# A nanobody against a CBS domain-containing protein, edit by edit

We start with a nanobody that rests its three binding loops against a largely helical patch on its target, a CBS domain-containing protein from Desulfobacterales.

Here is the target: MESCKVKTVLMPFSSGVSLDYAVTPEDRLTHAVQLMLLYGINRIAVVKNGHPMGIVRLDDALEKLGLKKYV

And here is the starting binder: QVKLQQSGGGLVQPGGSLRLSCAASESISKYLLLGWYRQAPGNQRELVATILFDGYPLYADSVKGRFTISRDNAKNTVYLQMNNLEPGDTAVYYCNLKRIKRDGYLEDYWGQGTQVTVSS

Numbering runs sequentially along each chain, with no antibody scheme. Keep your eye on two target residues. L37 is surrounded by the binder's L32 and L33 from CDR1 and K98, I100 and L106 from CDR3. Q34 faces CDR2, hydrogen-bonding to binder T50 and, through a backbone contact, Y56. Nearby, the binder's framework covers target L38.

Nothing here is measured: the structures are predicted, and each outcome comes from scoring their interfaces. We compare each design with the best so far, which we call the reference.

## I100->Y

We begin in CDR3 with I100->Y, which scores level with the reference. Isoleucine touches target L37, L58 and V71. Tyrosine keeps L58, reaches L62 and hydrogen-bonds to D59, but gives up the other two. It looks like an even trade, and we keep isoleucine.

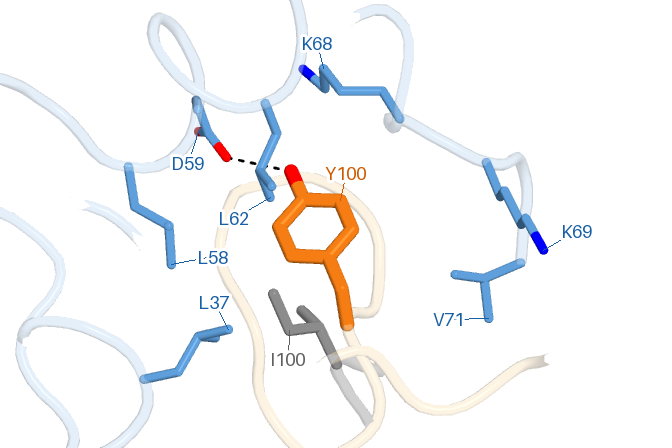
Here is I100->Y, old side chain gray and new orange, with target residues including L37, L58, D59 and L62 in blue. Only one of the repeated predictions is pictured each time, with dashes for its possible hydrogen bonds; the text goes by what most predictions agree on, which may be fewer bonds.

## F53->R, Y56->Q, K101->Q and R102->A

Together, F53->R, Y56->Q, K101->Q and R102->A score below the reference. Binder F53 normally lies against target L67 and Y70, and Y56 against target R28, while the two CDR3 residues only graze target V71. The new design has no reliable pose. Losing both aromatic rings may hurt, but we cannot separate the edits.

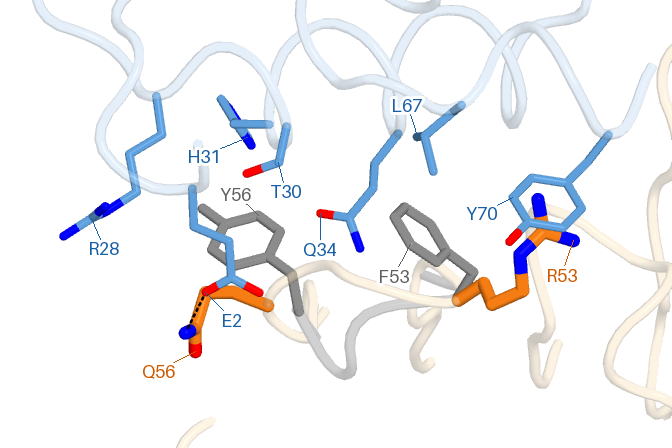
Y56->Q and F53->R appear with target R28, Q34, L67 and Y70.

## L32->V

The CDR1 edit L32->V scores below the reference. Leucine touches target L37, and with valine the binder's placement becomes uncertain. Valine is also hydrophobic, but may be too short to reach.

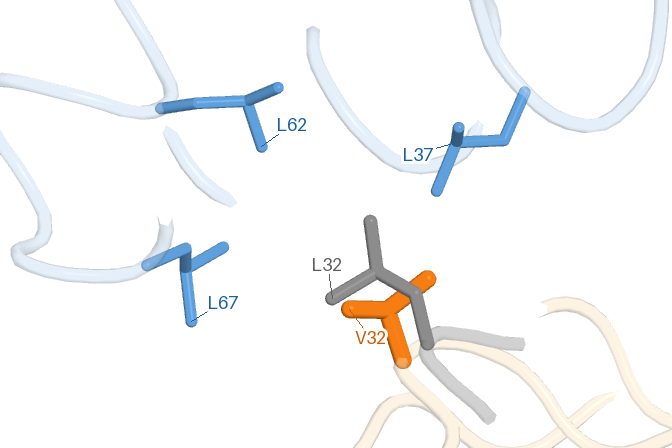
We see L32->V beside target L37, L62 and L67.

## T50->G, I51->P, F53->L and Y56->R

Combine T50->G, I51->P, F53->L and Y56->R, and the design scores about the same. The pose shifts. Glycine loses threonine's hydrogen bond to target Q34, but P51 supplies a backbone one. Binder L53 moves to target T30, V33 and Q34, while R56 puts a positive charge near the target's own R28. Gains and losses seem to cancel, and the reference stands.

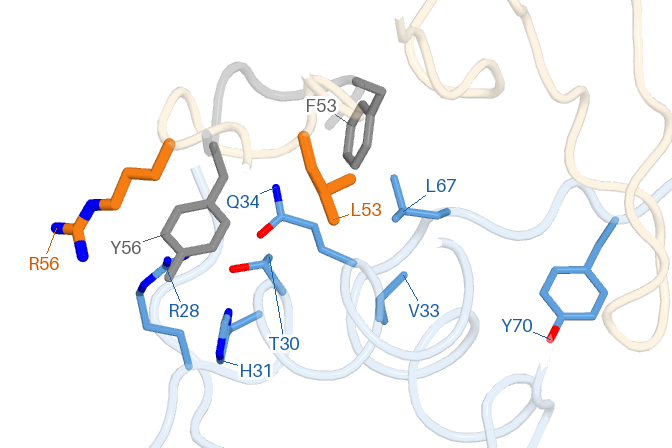
Y56->R and F53->L are drawn with target R28, T30, V33 and Q34.

## L32->F, Y56->L, L58->I and I100->F

With L32->F, Y56->L, L58->I and I100->F, the design scores below the reference. These edits disturb both anchors: binder positions 32 and 100 at target L37, and 56 and 58 at target Q34. Lacking a dependable pose, we cannot say which matters.

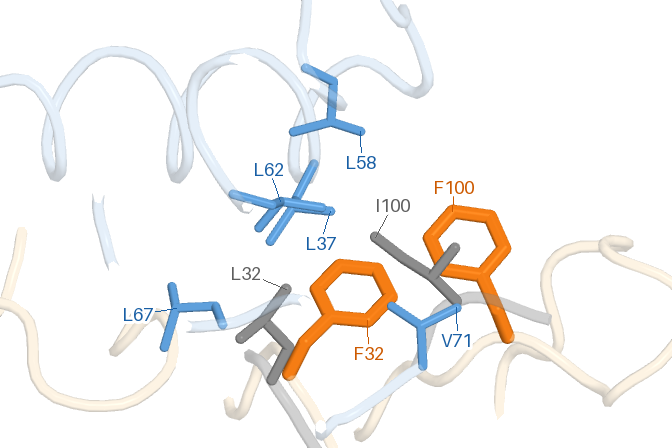
I100->F and L32->F are laid onto the earlier pose, near target L37, L58 and L62.

## L32->F

Taken alone, L32->F also scores below the reference. A bulky ring replaces the leucine against target L37, and no clear pose emerges. Since smaller and larger side chains both lose, leucine's shape probably matters here.

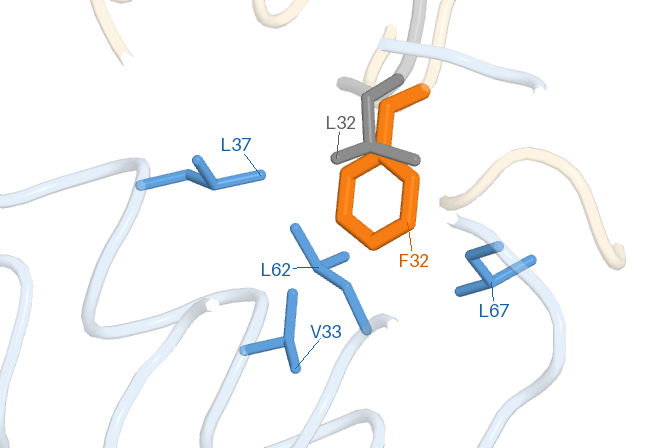
This is L32->F with target V33, L37, L62 and L67.

## L58->W

In the binder's CDR2, L58->W scores below the reference. The leucine rests on target Q34. Tryptophan may be too large for that space, though the model is too uncertain to show a clash.

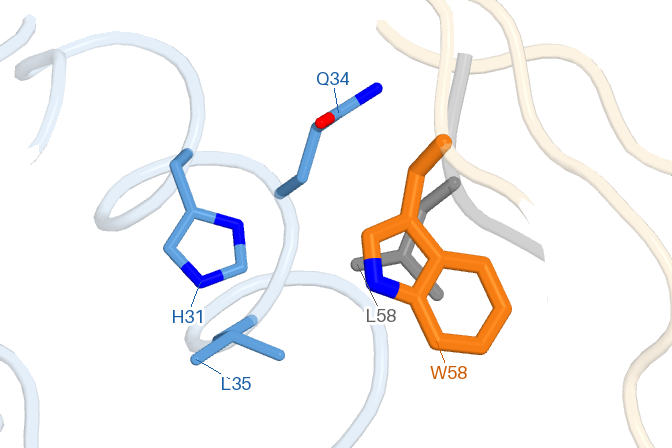
Binder L58->W appears beside target H31, Q34 and L35.

## L52->A, Y56->R, L58->F and K98->E

The set L52->A, Y56->R, L58->F and K98->E scores below the reference. Alanine removes most of a side chain touching target T30 and Q34, and glutamate reverses a charge beside target L37. Either could cost us, as could the other edits, and there is no trustworthy pose to consult.

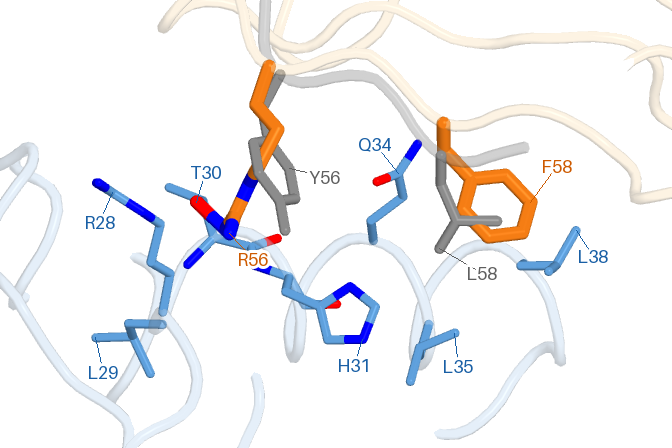
Y56->R and L58->F are shown with target R28, H31, Q34 and L38.

## L52->F

Now L52->F, which scores above the reference. Phenylalanine keeps leucine's contacts with target T30 and Q34 and adds V33, so the ring plausibly covers more of the helix's nonpolar surface. Elsewhere, binder L33 gains target L38 as binder Y37 loses it, and binder L58 reaches target H31. This becomes our reference.

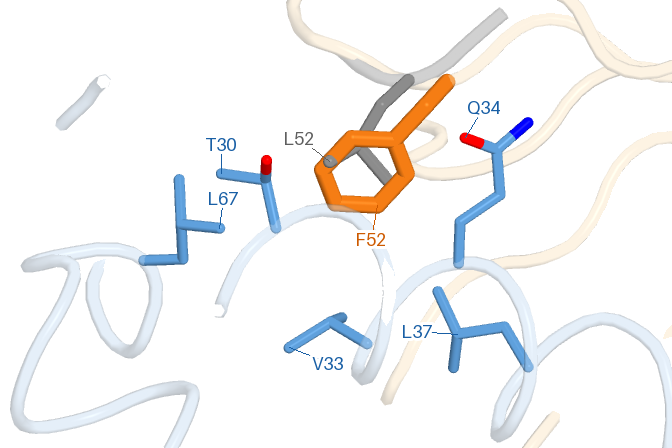
Here is L52->F with target T30, V33 and Q34.

## I100->M

On that background, I100->M scores far below the reference. Isoleucine sits among target L37, L62 and V71, whereas the methionine design cannot be placed with confidence. Both residues are hydrophobic, and the contacts do not explain so large a drop.

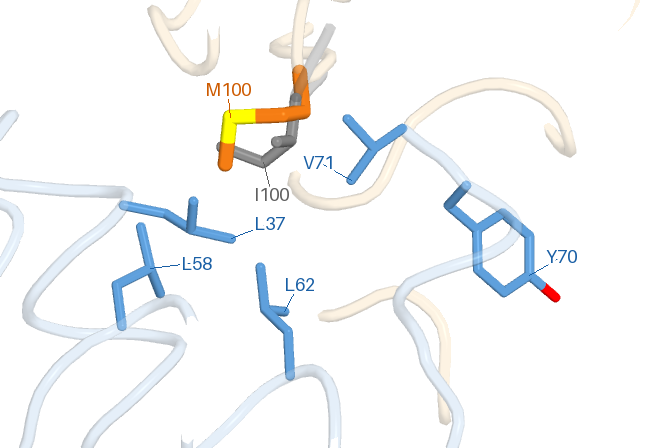
I100->M is drawn with target L37, L58, L62 and V71.

## F52->P, D54->P, P57->T and K98->Y

A design carrying F52->P, D54->P, P57->T and K98->Y scores far below the reference. It removes the ring on target T30, V33 and Q34 and the lysine on target L37. Proline restricts the backbone, so CDR2 may also change shape, but the pose is unresolved.

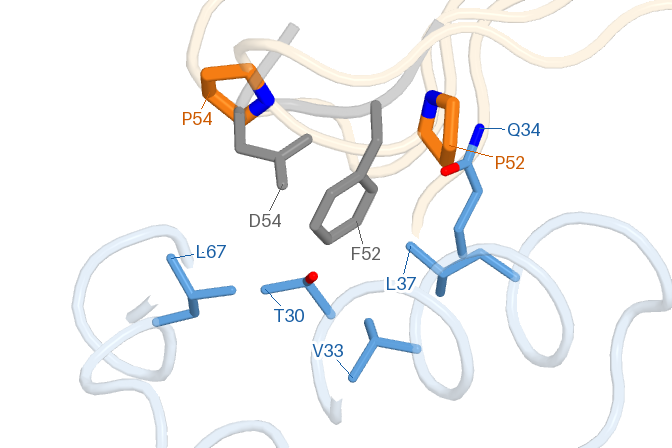
F52->P and D54->P are overlaid on the earlier pose, beside target T30, V33 and Q34.

## K98->R

The CDR3 edit K98->R scores on a par with the reference. Lysine leans on target L37, while arginine hydrogen-bonds to the backbone of L37 and L38, a natural job for its guanidinium group. Binder I100 loses target L37, however, perhaps offsetting the gain. The reference is unchanged.

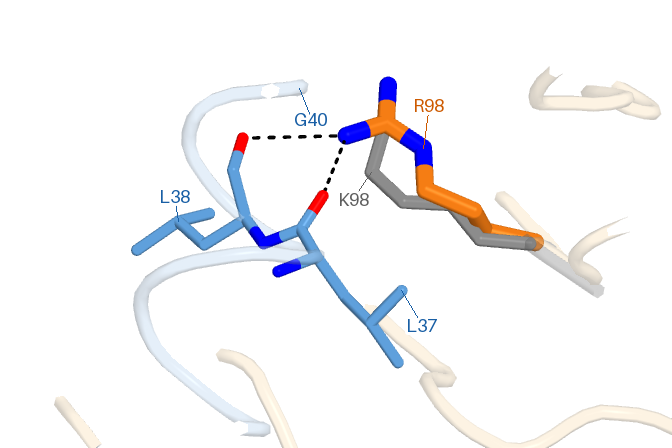
We see K98->R next to target L37, L38 and G40.

## L32->Q, F53->P, Y56->V and R102->L

Make L32->Q, F53->P, Y56->V and R102->L together, and the design scores far below the reference. A polar side chain replaces the leucine on target L37, and the ring against target L67 and Y70 disappears. Lost hydrophobic packing is a reasonable guess, with no firm pose to confirm it.

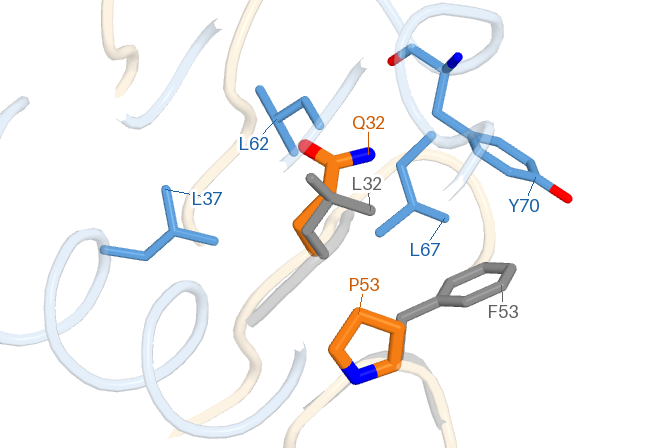
F53->P and L32->Q are placed on the earlier pose, with target L37, L67 and Y70.

## F53->W, Y56->D, K98->R and I100->M

The combination F53->W, Y56->D, K98->R and I100->M scores above the reference, and all four edits carry forward. The pose shifts. Tryptophan gives up target Y70, keeps L67 and spreads across T30, V33, Q34 and L37. Binder D56 and D54 both hydrogen-bond to target Q34, R98 bonds to the backbone of target L37 and L38, and M100 lies along target L58, D59, L62 and V71.

Remember that I100->M alone loses heavily and K98->R alone is neutral. The shifted pose may give flexible methionine a better seat, but no single edit gets the credit.

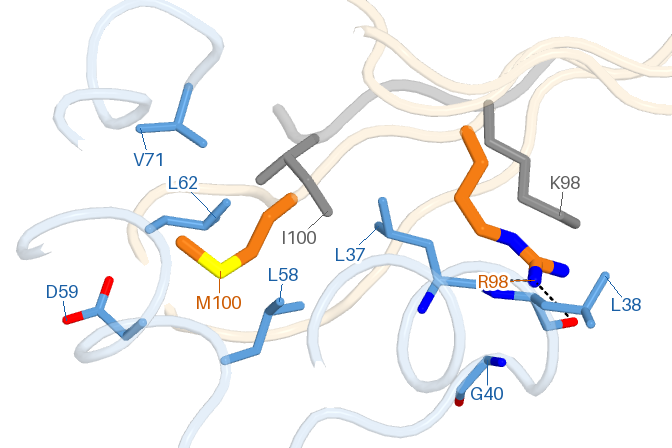
I100->M and K98->R appear with target L37, L38, L58, D59 and L62.

## K30->R

Back in CDR1, K30->R scores about even with the reference. Lysine only brushes target Y70, and arginine brushes Y70 and V71. Keeping the same charge at the rim apparently changes little, so lysine stays.

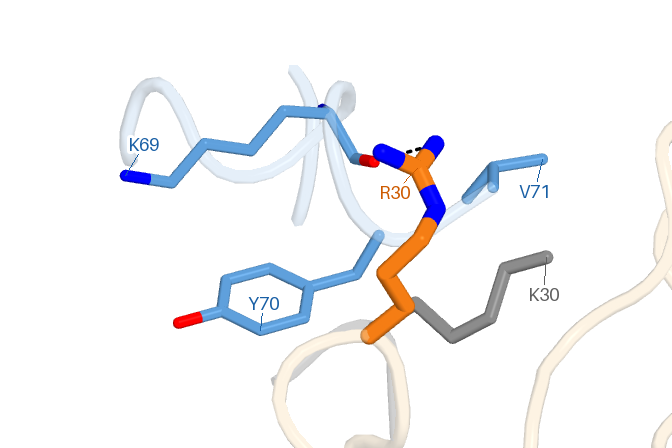
This is K30->R near target K69, Y70 and V71.

## D54->N

With D54->N in CDR2, the design scores above the reference and replaces it. Both side chains hydrogen-bond to target Q34, so the contacts do not explain the gain. Asparagine can donate as well as accept a hydrogen bond, and it removes a negative charge near binder D56. Either might help.

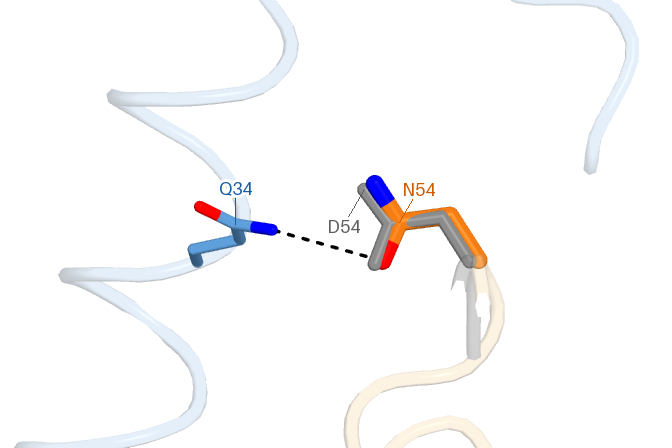
D54->N is shown with target Q34.

## K101->S

In CDR3, K101->S scores far below the reference. Lysine barely reaches target V71, and serine makes no lasting contact. Yet over in CDR2, binder N54 loses its hydrogen bond to target Q34. That suggests an indirect effect on how the binder sits, and we keep lysine.

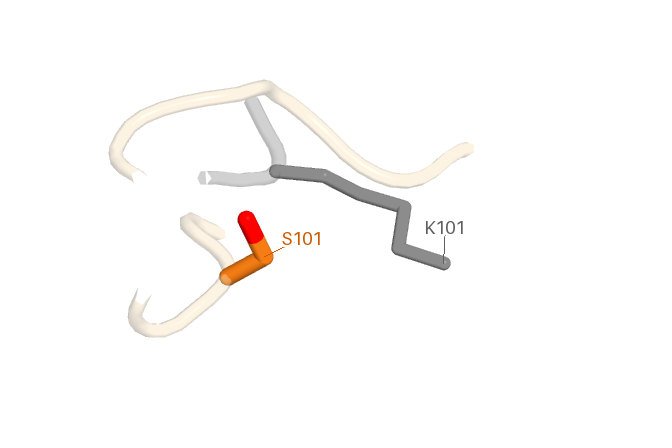
Here is K101->S, with no target residue close enough to draw.

## What this target wants

The best design carries L52->F, F53->W, D54->N, Y56->D, K98->R and I100->M. It scores far above the start, and its predicted interface is moderately confident.

Here is its sequence: QVKLQQSGGGLVQPGGSLRLSCAASESISKYLLLGWYRQAPGNQRELVATIFWNGDPLYADSVKGRFTISRDNAKNTVYLQMNNLEPGDTAVYYCNLRRMKRDGYLEDYWGQGTQVTVSS

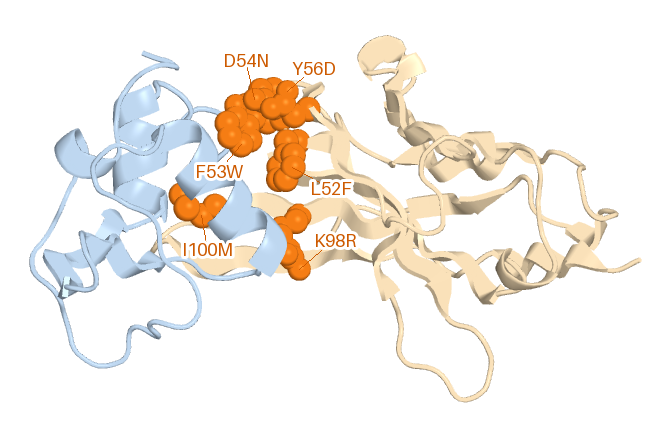
The whole final complex shows the target in pale blue and the binder in pale orange, with changed side chains as orange spheres.

The predictions favor broad aromatic cover of the target helix from T30 to L37, supplied by binder F52 and W53. They favor polar partners for target Q34, here binder N54 and D56. Of these, F52 and N54 are supported by single edits, while W53 and D56 arrive within a group.

In the binder's CDR3, R98 hydrogen-bonds to the target backbone at L37 and L38, and M100 covers the hydrophobic patch around target L58 and L62. Neither improves predicted binding alone, so treat them as part of a package with W53 and D56.

Finally, the predictions favor keeping leucine at binder position 32, against target L37, and at binder position 58. They argue against resizing 32, putting tryptophan at 58, introducing M100 by itself and, more tentatively, stripping the rings from 52 and 53. They also favor keeping binder K101, a reminder that a residue can matter while hardly touching the target.